Antibody Fv mutations at the interface with G5P

The target is the DNA-binding protein G5P from Salmonella phage IKe.

Target sequence: MLTVEIHDSQVSVKERSGVSQKSGKPYTIREQEAYIDLGGVYPALFNFNLEDGQQPYPAGKYRLHPASFKINNFGQVAVGRVLLESVK

Starting Fv, numbered sequentially along each chain: VH: QVQLVQSGAEVKKPGASVKVSCKASGYDFLDYSMHWVRQAPGQGLEWMGRIIPFIGITKYAPRLQDRVTMTRDTSTSTVYMELSSLRSEDTAVYYCARKWLYSLDYWGQGTTVTVSS VL: DVVMTQSPLSLPVTLGQPASISCKSSQSLLNSDGINQLNWFQQRPGQSPRRLIYWASNRDSGVPDRFSGSGSGTDFTLKISRVEAEDVGVYYCMQNIQWPLTFGQGTRLEIK

Here is the predicted structure of the unmutated complex.
């Protein structure tokens, strides 16, 4: 399983903005930081996007929800928008 | 409630093998790696290795890798640790411990293995 | 292997007084994210070890606030602000910056 933990210091939304090089249009990205267990000796730090208006996940233990994955235009499994469900 | 219940004490002769079991309950067995740590009488803790129950992949301490085997049975939520070619120095309490992301959060009660001639 | 060295190895303490245990590693325990991969465990007499602290300074759930961890890189400290009778036991530091996981030798805390 892809287990994720959000630490107390990671419960805020990080916003950054810019202008797309491809479209020339302004963009805003809302991110949250977390740790994921990839089978290594310690968890890996990663960032994932939040929807507009989505509250950050509270501190706690999670797993990566299967709806986080999609099939791309080449028929390959790819990560879409990361969605987390609580681990009891 | 999370519980790790280990098999009972063993007495072995040098050169034999021992297989210790650790049965998990109270959580999703496949979500957490299981580690083995031993403690010789009056001494500190030595990490032996770990298994990822979902796929059965292992990582062993280099000192022990030629003699240790870890396996699991997903149908019974049980991890096994087997140590072969036993020596008197292998006399110890053997613990299983579950790992959540950062560290070993729940430990079994320990299994005493005595190796004597 | 990362060598973890604790001092003192024996620590007699008067009830109600502070205690301090040092742990030094043979290499830095800071990962690329600036997080110290250092843990503290308590083993009471006749019991299995219990996790106290992860990431050098984060108390595990249910650990009394008289326990605190500090330090970074190669030098770490576990402090007990006021020792209680239930604190008797052996304390271990452990690194998880690289395989194999390794522990310090342990510090035996006793009430004198």
């Amino acid at each position: 399983m892809l287990t994720v933990e959000i630490h107390d210091s990671q419960v805020s939304v990080k916003e950054r903005s810019g202008v797309s090089q491809k479209s020339g249009k302004p963009y805003t990205i809302r991110e949250q930081e977390a740790y994921i267990d990839l089978g290594g000796v310690y968890p890996a730090l990663f960032n994932f996007n939040l929807e507009d208006g989505q509250q950050p996940y509270p501190a706690g233990k999670y797993r990566l929800h299967p709806a986080s994955f999609k099939i791309n235009n080449f028929g390959q499994v790819a990560v879409g928008r990361v969605l987390l469900e609580s681990v009891k | 409630q999370v519980q790790l219940v280990q098999s009972g004490a063993e007495v072995k002769k040098p050169g034999a093998s021992v297989k210790v079991s650790c049965k998990a309950s109270g959580y999703d067995f496949l979500d957490y790696s299981m580690h083995w740590v031993r403690q010789a009488p009056g001494q500190g803790l030595e990490w032996m290795g770990r298994i990822i129950p979902f796929i059965g992949i292992t990582k062993y301490a280099p000192r022990l890798q030629d003699r240790v085997t870890m396996t699991r049975d997903t149908s019974t939520s049980t991890v096994y640790m087997e140590l072969s070619s036993l020596r008197s120095e292998d006399t110890a309490v053997y613990y299983c411990a579950r790992k959540w992301l950062y560290s070993l959060d729940y430990w079994g009660q320990g299994t005493t293995v005595t190796v004597s001639s | 292997d990362v060598v973890m060295t604790q001092s003192p190895l024996s620590l007699p303490v008067t009830l109600g007084q502070p205690a301090s245990i040092s742990c030094k590693s043979s290499q830095s325990l800071l990962n690329s994210d600036g997080i110290n991969q250092l843990n503290w465990f308590q083993q009471r007499p006749g019991q299995s070890p219990r996790r106290l602290i992860y990431w050098a300074s984060n108390r595990d759930s249910g650990v009394p606030d008289r326990f605190s961890g500090s330090g970074s890189g190669t030098d770490f400290t576990l402090k007990i602000s006021r020792v209680e009778a239930e604190d008797v036991g052996v304390y271990y530091c452990m690194q998880n910056i690289q395989w194999p996981l390794t522990f310090g030798q342990g510090t035996r805390l006793e009430i004198k």

Every structure and every change in binding described here comes from computation, not from measurement.

The first variant combines VH W100F, VH Y102K and VL D33K, and scores below the starting design. Originally, VH Trp100 lies against target Thr3 and Lys61 and hydrogen-bonds to Glu5, VH Tyr102 contacts target Glu5 and Pro43, and VL Asp33 meets target Leu45. The variant cannot be placed reliably, so its contacts are unknown, and no single mutation can be blamed.

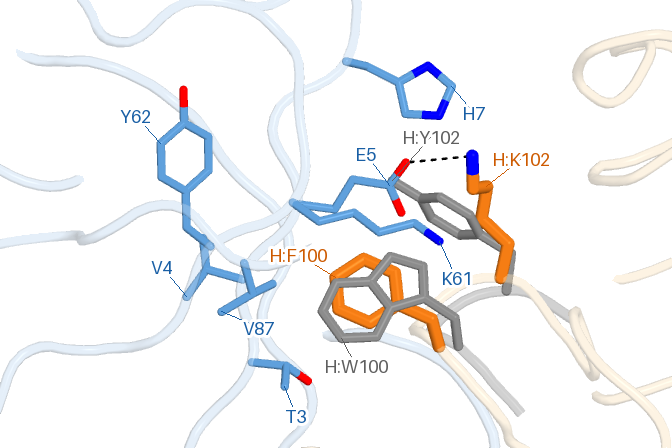
VH W100F and Y102K near target Thr3, Glu5 and Lys61, with old side chains in gray, new ones in orange and target residues in blue. Each close-up shows one of several predicted models, with close polar atoms joined by dashes; the discussion ignores those that don't recur across predictions.

VH D28Q scores about level with the starting design and is not kept. Glutamine lacks the charge with which VH Asp28 forms a salt bridge to target Arg63. That bridge may therefore be dispensable here, although the variant's pose is uncertain.

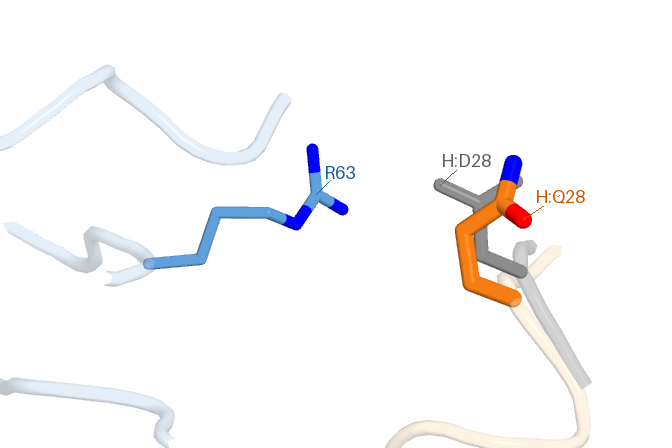
VH D28Q beside target Arg63.

With VL W55L, computed binding goes down. VL Trp55, in CDR-L2, rests against target His7 and Tyr35. No dependable pose emerges for the variant, but leucine plausibly covers these aromatic residues less well than a broad, flat indole.

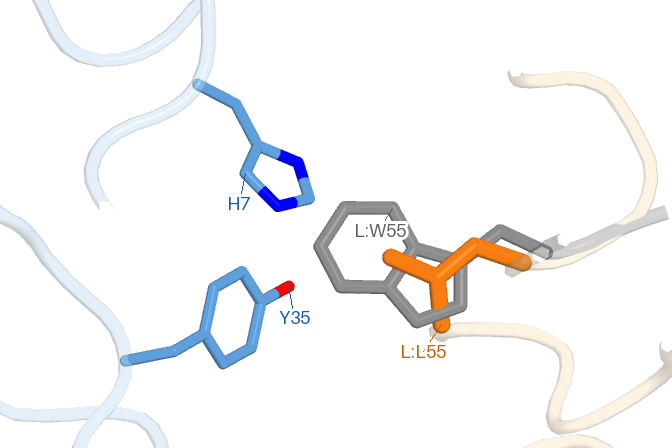
VL W55L beside target His7 and Tyr35.

VH I52L, VH I57T and VL Q37Y together leave the prediction about unchanged, and the starting design remains the running best. Beforehand, VH Ile52 grazes target Gly39, VH Ile57 has no lasting contact, and VL Gln37 lies against target Tyr42. The new pose is too uncertain to show whether the mutations are neutral or offset one another.

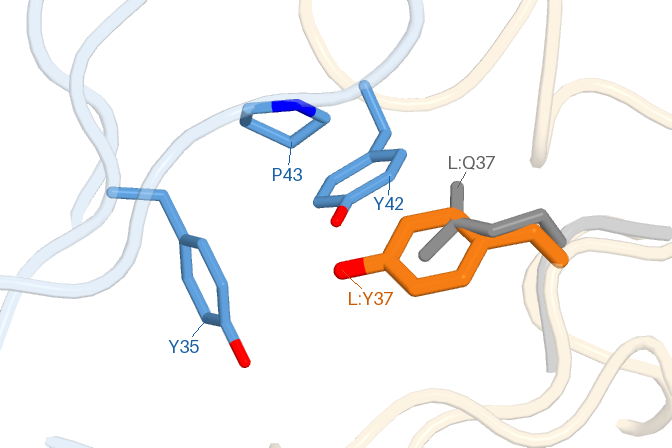
VL Q37Y with target Tyr35, Tyr42 and Pro43.

VH L101M comes out ahead in the prediction and becomes the running best. Leucine at this CDR-H3 position contacts target Glu5, Asp37 and Pro43. Methionine keeps these and also reaches Thr3, Val4 and Ile36 on the target's strands, while VH Asp31 gains contact with target Val87. The longer, unbranched side chain probably follows the strand surface more closely.

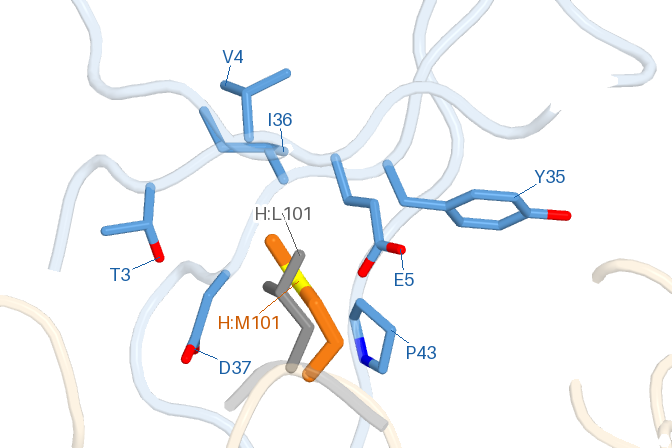
VH L101M among target Thr3, Val4, Glu5, Ile36, Asp37 and Pro43.

VL W55G is predicted to bind worse than the running best. Glycine has no side chain to replace the tryptophan's packing against target His7 and Tyr35. VH Tyr102 picks up contact with target Tyr35, but this apparently does not make up for the missing indole.

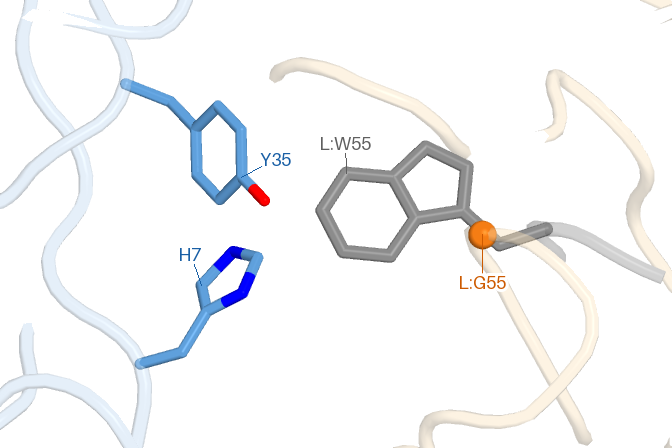
VL W55G beside target His7 and Tyr35.

VH Y102H is probably inferior by the score. In the running best, VH Tyr102 hydrogen-bonds to target Glu5 and packs against Glu5, His7 and Pro43. Histidine hydrogen-bonds to both Glu5 and His7 but loses the packing, which suggests that the larger ring is worth more than an added polar contact.

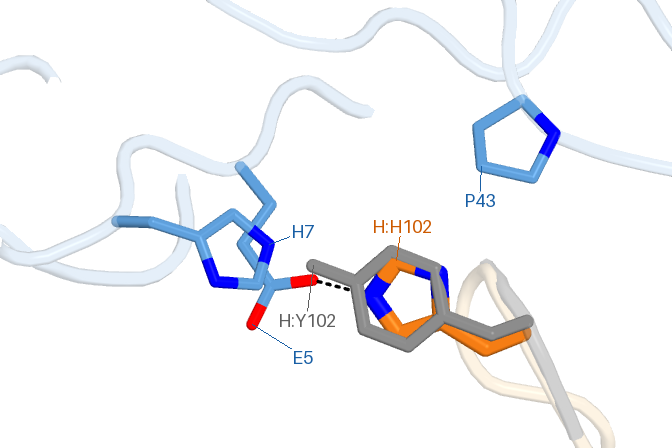
VH Y102H with target Glu5, His7 and Pro43.

The combination of VH I52L, VH L104F and VL Q37E scores above the running best, and all three are carried forward. VH Leu52 gives up the isoleucine's contact with target Met1, VH position 104 has no stable target contact before or after, and VL Glu37 lies against target Tyr42 as glutamine did. Elsewhere, VH Asp28 and VL Asp33 gain hydrogen bonds to the backbone of target Lys88 and Leu45, respectively. The benefit may come from a resettling of the loops, but it cannot be assigned to one mutation.

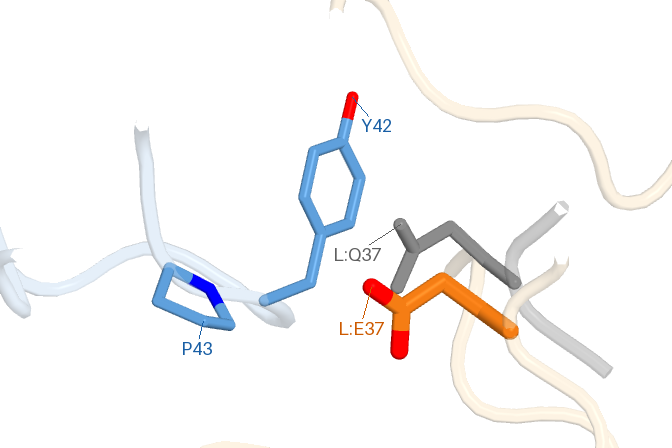
VL Q37E beside target Tyr42 and Pro43.

With VH I57E, computed binding goes up, and this variant becomes the running best. Neither residue at this CDR-H2 position holds a contact with the target, so the contacts do not explain the gain. A longer-range electrostatic effect is one possibility.

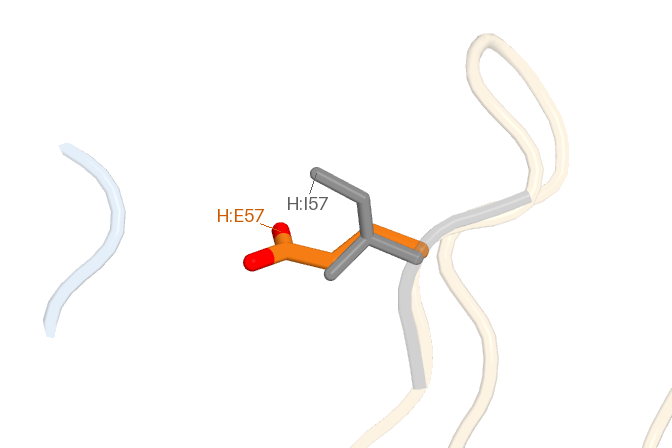
VH I57E, with no target residue near enough to be drawn.

VL N96G comes out behind in the prediction. VL Asn96, in CDR-L3, hydrogen-bonds to the backbone of target Val41, whereas glycine only brushes Val41 and Tyr42. Loss of that bond, perhaps with added loop flexibility, is the likely cost.

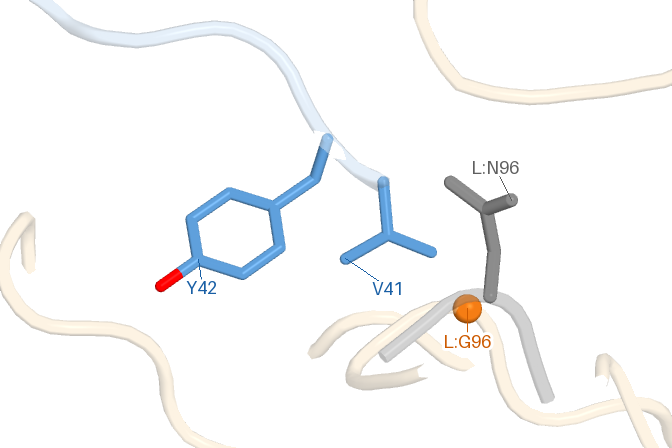
VL N96G beside target Val41 and Tyr42.

A variant with VH K99W, VH W100F and VL D33E scores far below the running best. Each position loses a hydrogen bond: VH Lys99 to the backbone of target Val41, VH Trp100 to target Glu5, and VL Asp33 to the backbone of target Leu45. The phenylalanine still meets target Glu5 and Lys61 but has no ring NH to donate, and the other new residues make only glancing contact. Their separate effects are unresolved.

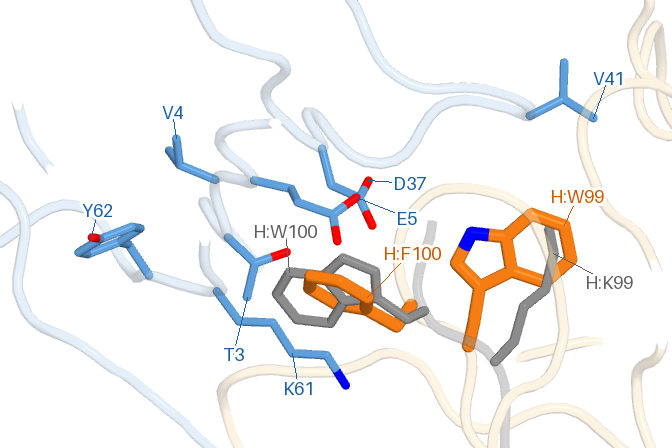
VH W100F and K99W with target Thr3, Glu5, Asp37, Val41 and Lys61.

VH W100Y alone is predicted to bind far worse. VH Trp100 spans target Thr3, Glu5 and Lys61 while hydrogen-bonding to Glu5, and the tyrosine variant has no trustworthy pose. An aromatic ring with a donor is apparently not enough; the size and geometry of the indole seem to matter.

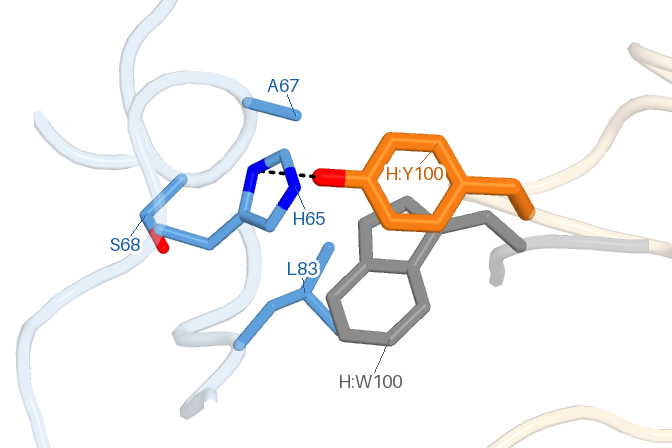
VH W100Y, with the old binder laid onto the new pose and target His65, Ala67, Ser68 and Leu83 drawn.

Together, VH F54N, VL E37Y and VL W55Y are far inferior by the score. VH Asn54 retains contact with target Met1, and VL Tyr37 adds target Pro43 to the existing Tyr42 contact. VL Tyr55 keeps target His7 but loses Tyr35, and VH Asp28 parts from target Lys88. The result fits the earlier replacements of VL Trp55, although the other mutations may contribute.

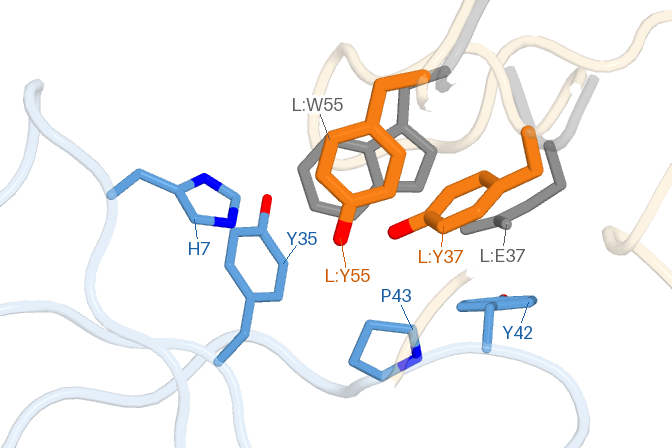
VL E37Y and W55Y with target His7, Tyr35, Tyr42 and Pro43.

With VH D28Y, W100L and D105Y, computed binding goes down sharply. The tyrosines remove the salt bridges from VH Asp28 to target Arg63 and from VH Asp105 to target Lys61, along with the former's bonds to target Lys88. VH Leu100 touches target Lys61 but no longer Thr3 or Glu5. Lost charge pairing may add to the cost of losing the indole, but this variant cannot separate them.

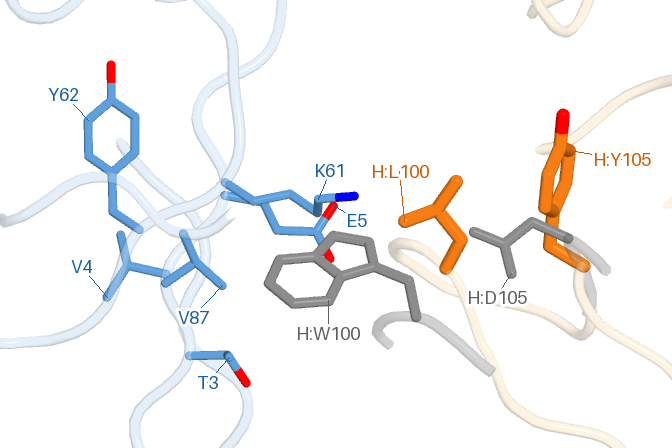
VH W100L and D105Y near target Thr3, Glu5, Lys61 and Val87.

VH W100I, combined with VL S32M and W99F, comes out far behind in the prediction. The VL contacts change little, as position 32 still skims target Tyr42 and position 99 still rests on target Val41. VH Ile100 retains only target Lys61, and VH Asp28 loses its bridge to target Arg63. Given the W100Y result, removal of VH Trp100 is a plausible cause, though it is not isolated here.

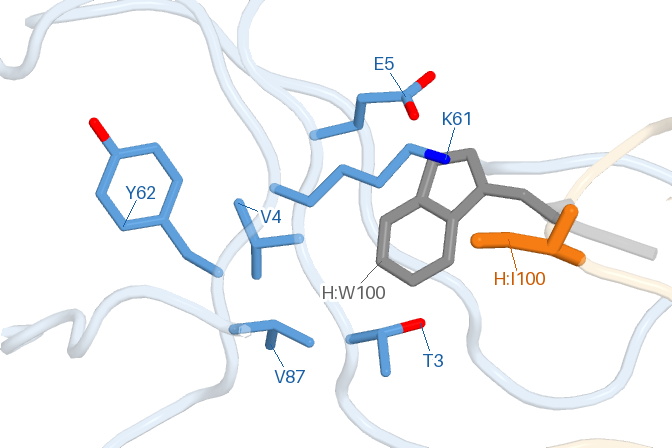
VH W100I near target Thr3, Glu5 and Lys61.

The reversion VH M101L scores below the running best. Leucine keeps target Glu5, Asp37 and Pro43 but gives up Thr3, Val4 and Ile36. This mirrors the earlier gain and supports the inference that methionine's reach matters.

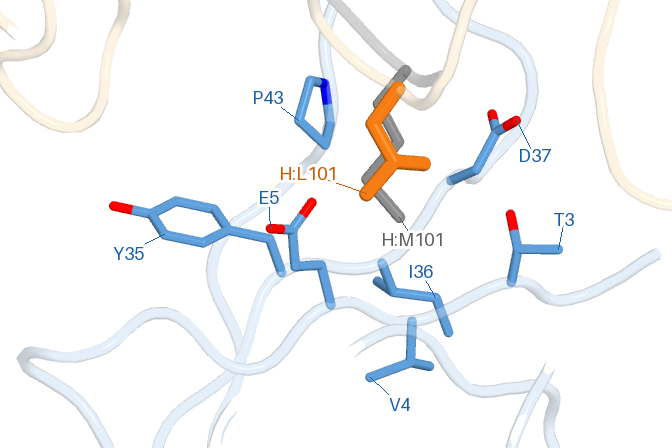
VH M101L among target Thr3, Val4, Glu5, Ile36, Asp37 and Pro43.

VH E57V, VH M101L and VL E37L give a variant predicted to bind far worse. VH Leu101 loses target Thr3 and Ile36, VH position 57 still has no lasting contact, and VL Leu37 keeps target Tyr42. The drop exceeds that of M101L alone, suggesting that one or both glutamates help, although their own contacts do not show how.

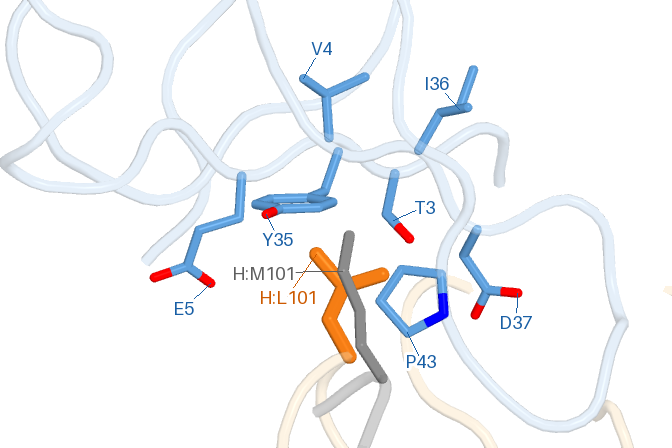
VH M101L with target Thr3, Val4, Glu5, Ile36, Asp37 and Pro43.

VH L52I, VH M101I and VL D33E jointly score far below the running best. VH Ile52 gains only a faint contact with target Gly39, and the β-branched VH Ile101 misses target Val4 and Ile36. VL Glu33 still touches target Leu45 but loses the hydrogen bond to its backbone, perhaps because the longer side chain misplaces the carboxylate. Several conservative mutations can thus be costly together.

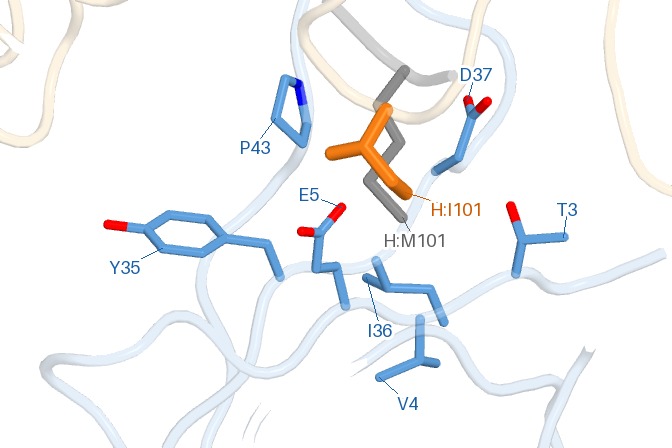
VH M101I among target Thr3, Val4, Glu5, Ile36, Asp37 and Pro43.

VL I97Y is about even with the running best by the score and is not kept. Both isoleucine and tyrosine lie against target Tyr42, so the larger ring appears tolerated without adding anything.

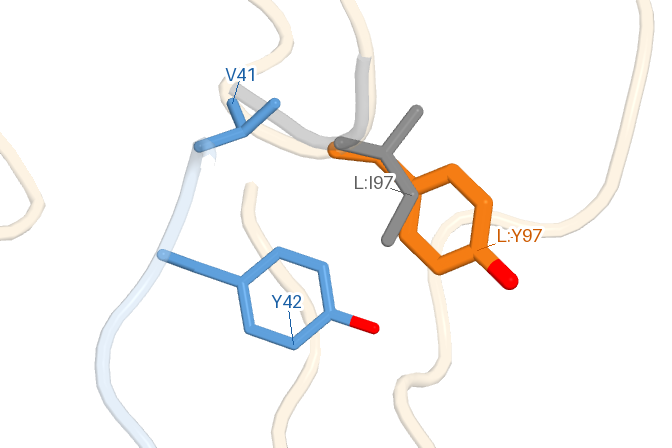
VL I97Y beside target Val41 and Tyr42.

The best design overall carries VH I52L, I57E, L101M and L104F with VL Q37E. It is predicted to bind far better than the starting design, and its interface is modelled with moderate confidence.

Final Fv: VH: QVQLVQSGAEVKKPGASVKVSCKASGYDFLDYSMHWVRQAPGQGLEWMGRILPFIGETKYAPRLQDRVTMTRDTSTSTVYMELSSLRSEDTAVYYCARKWMYSFDYWGQGTTVTVSS VL: DVVMTQSPLSLPVTLGQPASISCKSSQSLLNSDGINELNWFQQRPGQSPRRLIYWASNRDSGVPDRFSGSGSGTDFTLKISRVEAEDVGVYYCMQNIQWPLTFGQGTRLEIK

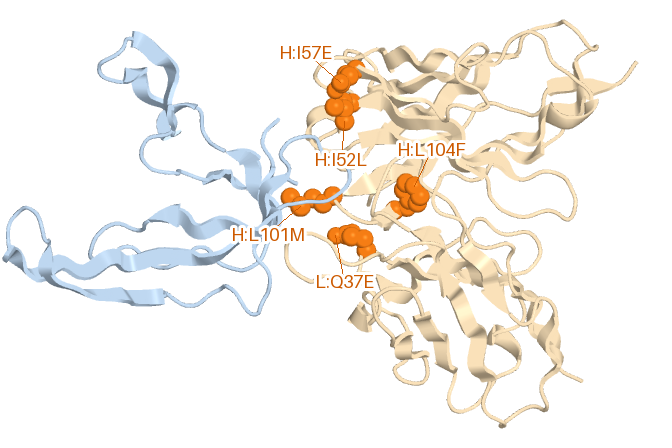
The final complex, with the target in pale blue, the binder in pale orange and side chains that differ from the start as orange spheres.

Against G5P, the predictions favor a CDR-H3 that covers the target strands around Glu5. This calls for tryptophan at VH 100 to pack and donate a hydrogen bond, flexible methionine at VH 101 to reach across the strands, and probably tyrosine at VH 102. They also favor tryptophan at VL 55 over target His7 and Tyr35, and asparagine at VL 96 to bond with the backbone of target Val41.

Around this core, the predictions lean toward acidic residues. VH Asp28 and Asp31 pair with target Arg63, and VH Asp105 with target Lys61, although no variant shows any one bridge to be essential. Glutamate is favored at VH 57 without direct contact, while VL Glu37 and VL Asp33 are supported only by combined mutations. VL 97 accepts either isoleucine or tyrosine. The changes to avoid are smaller side chains at VH 100 or VL 55, even aromatic ones, branched residues at VH 101, and mutations that give up their position's hydrogen bond to the target backbone.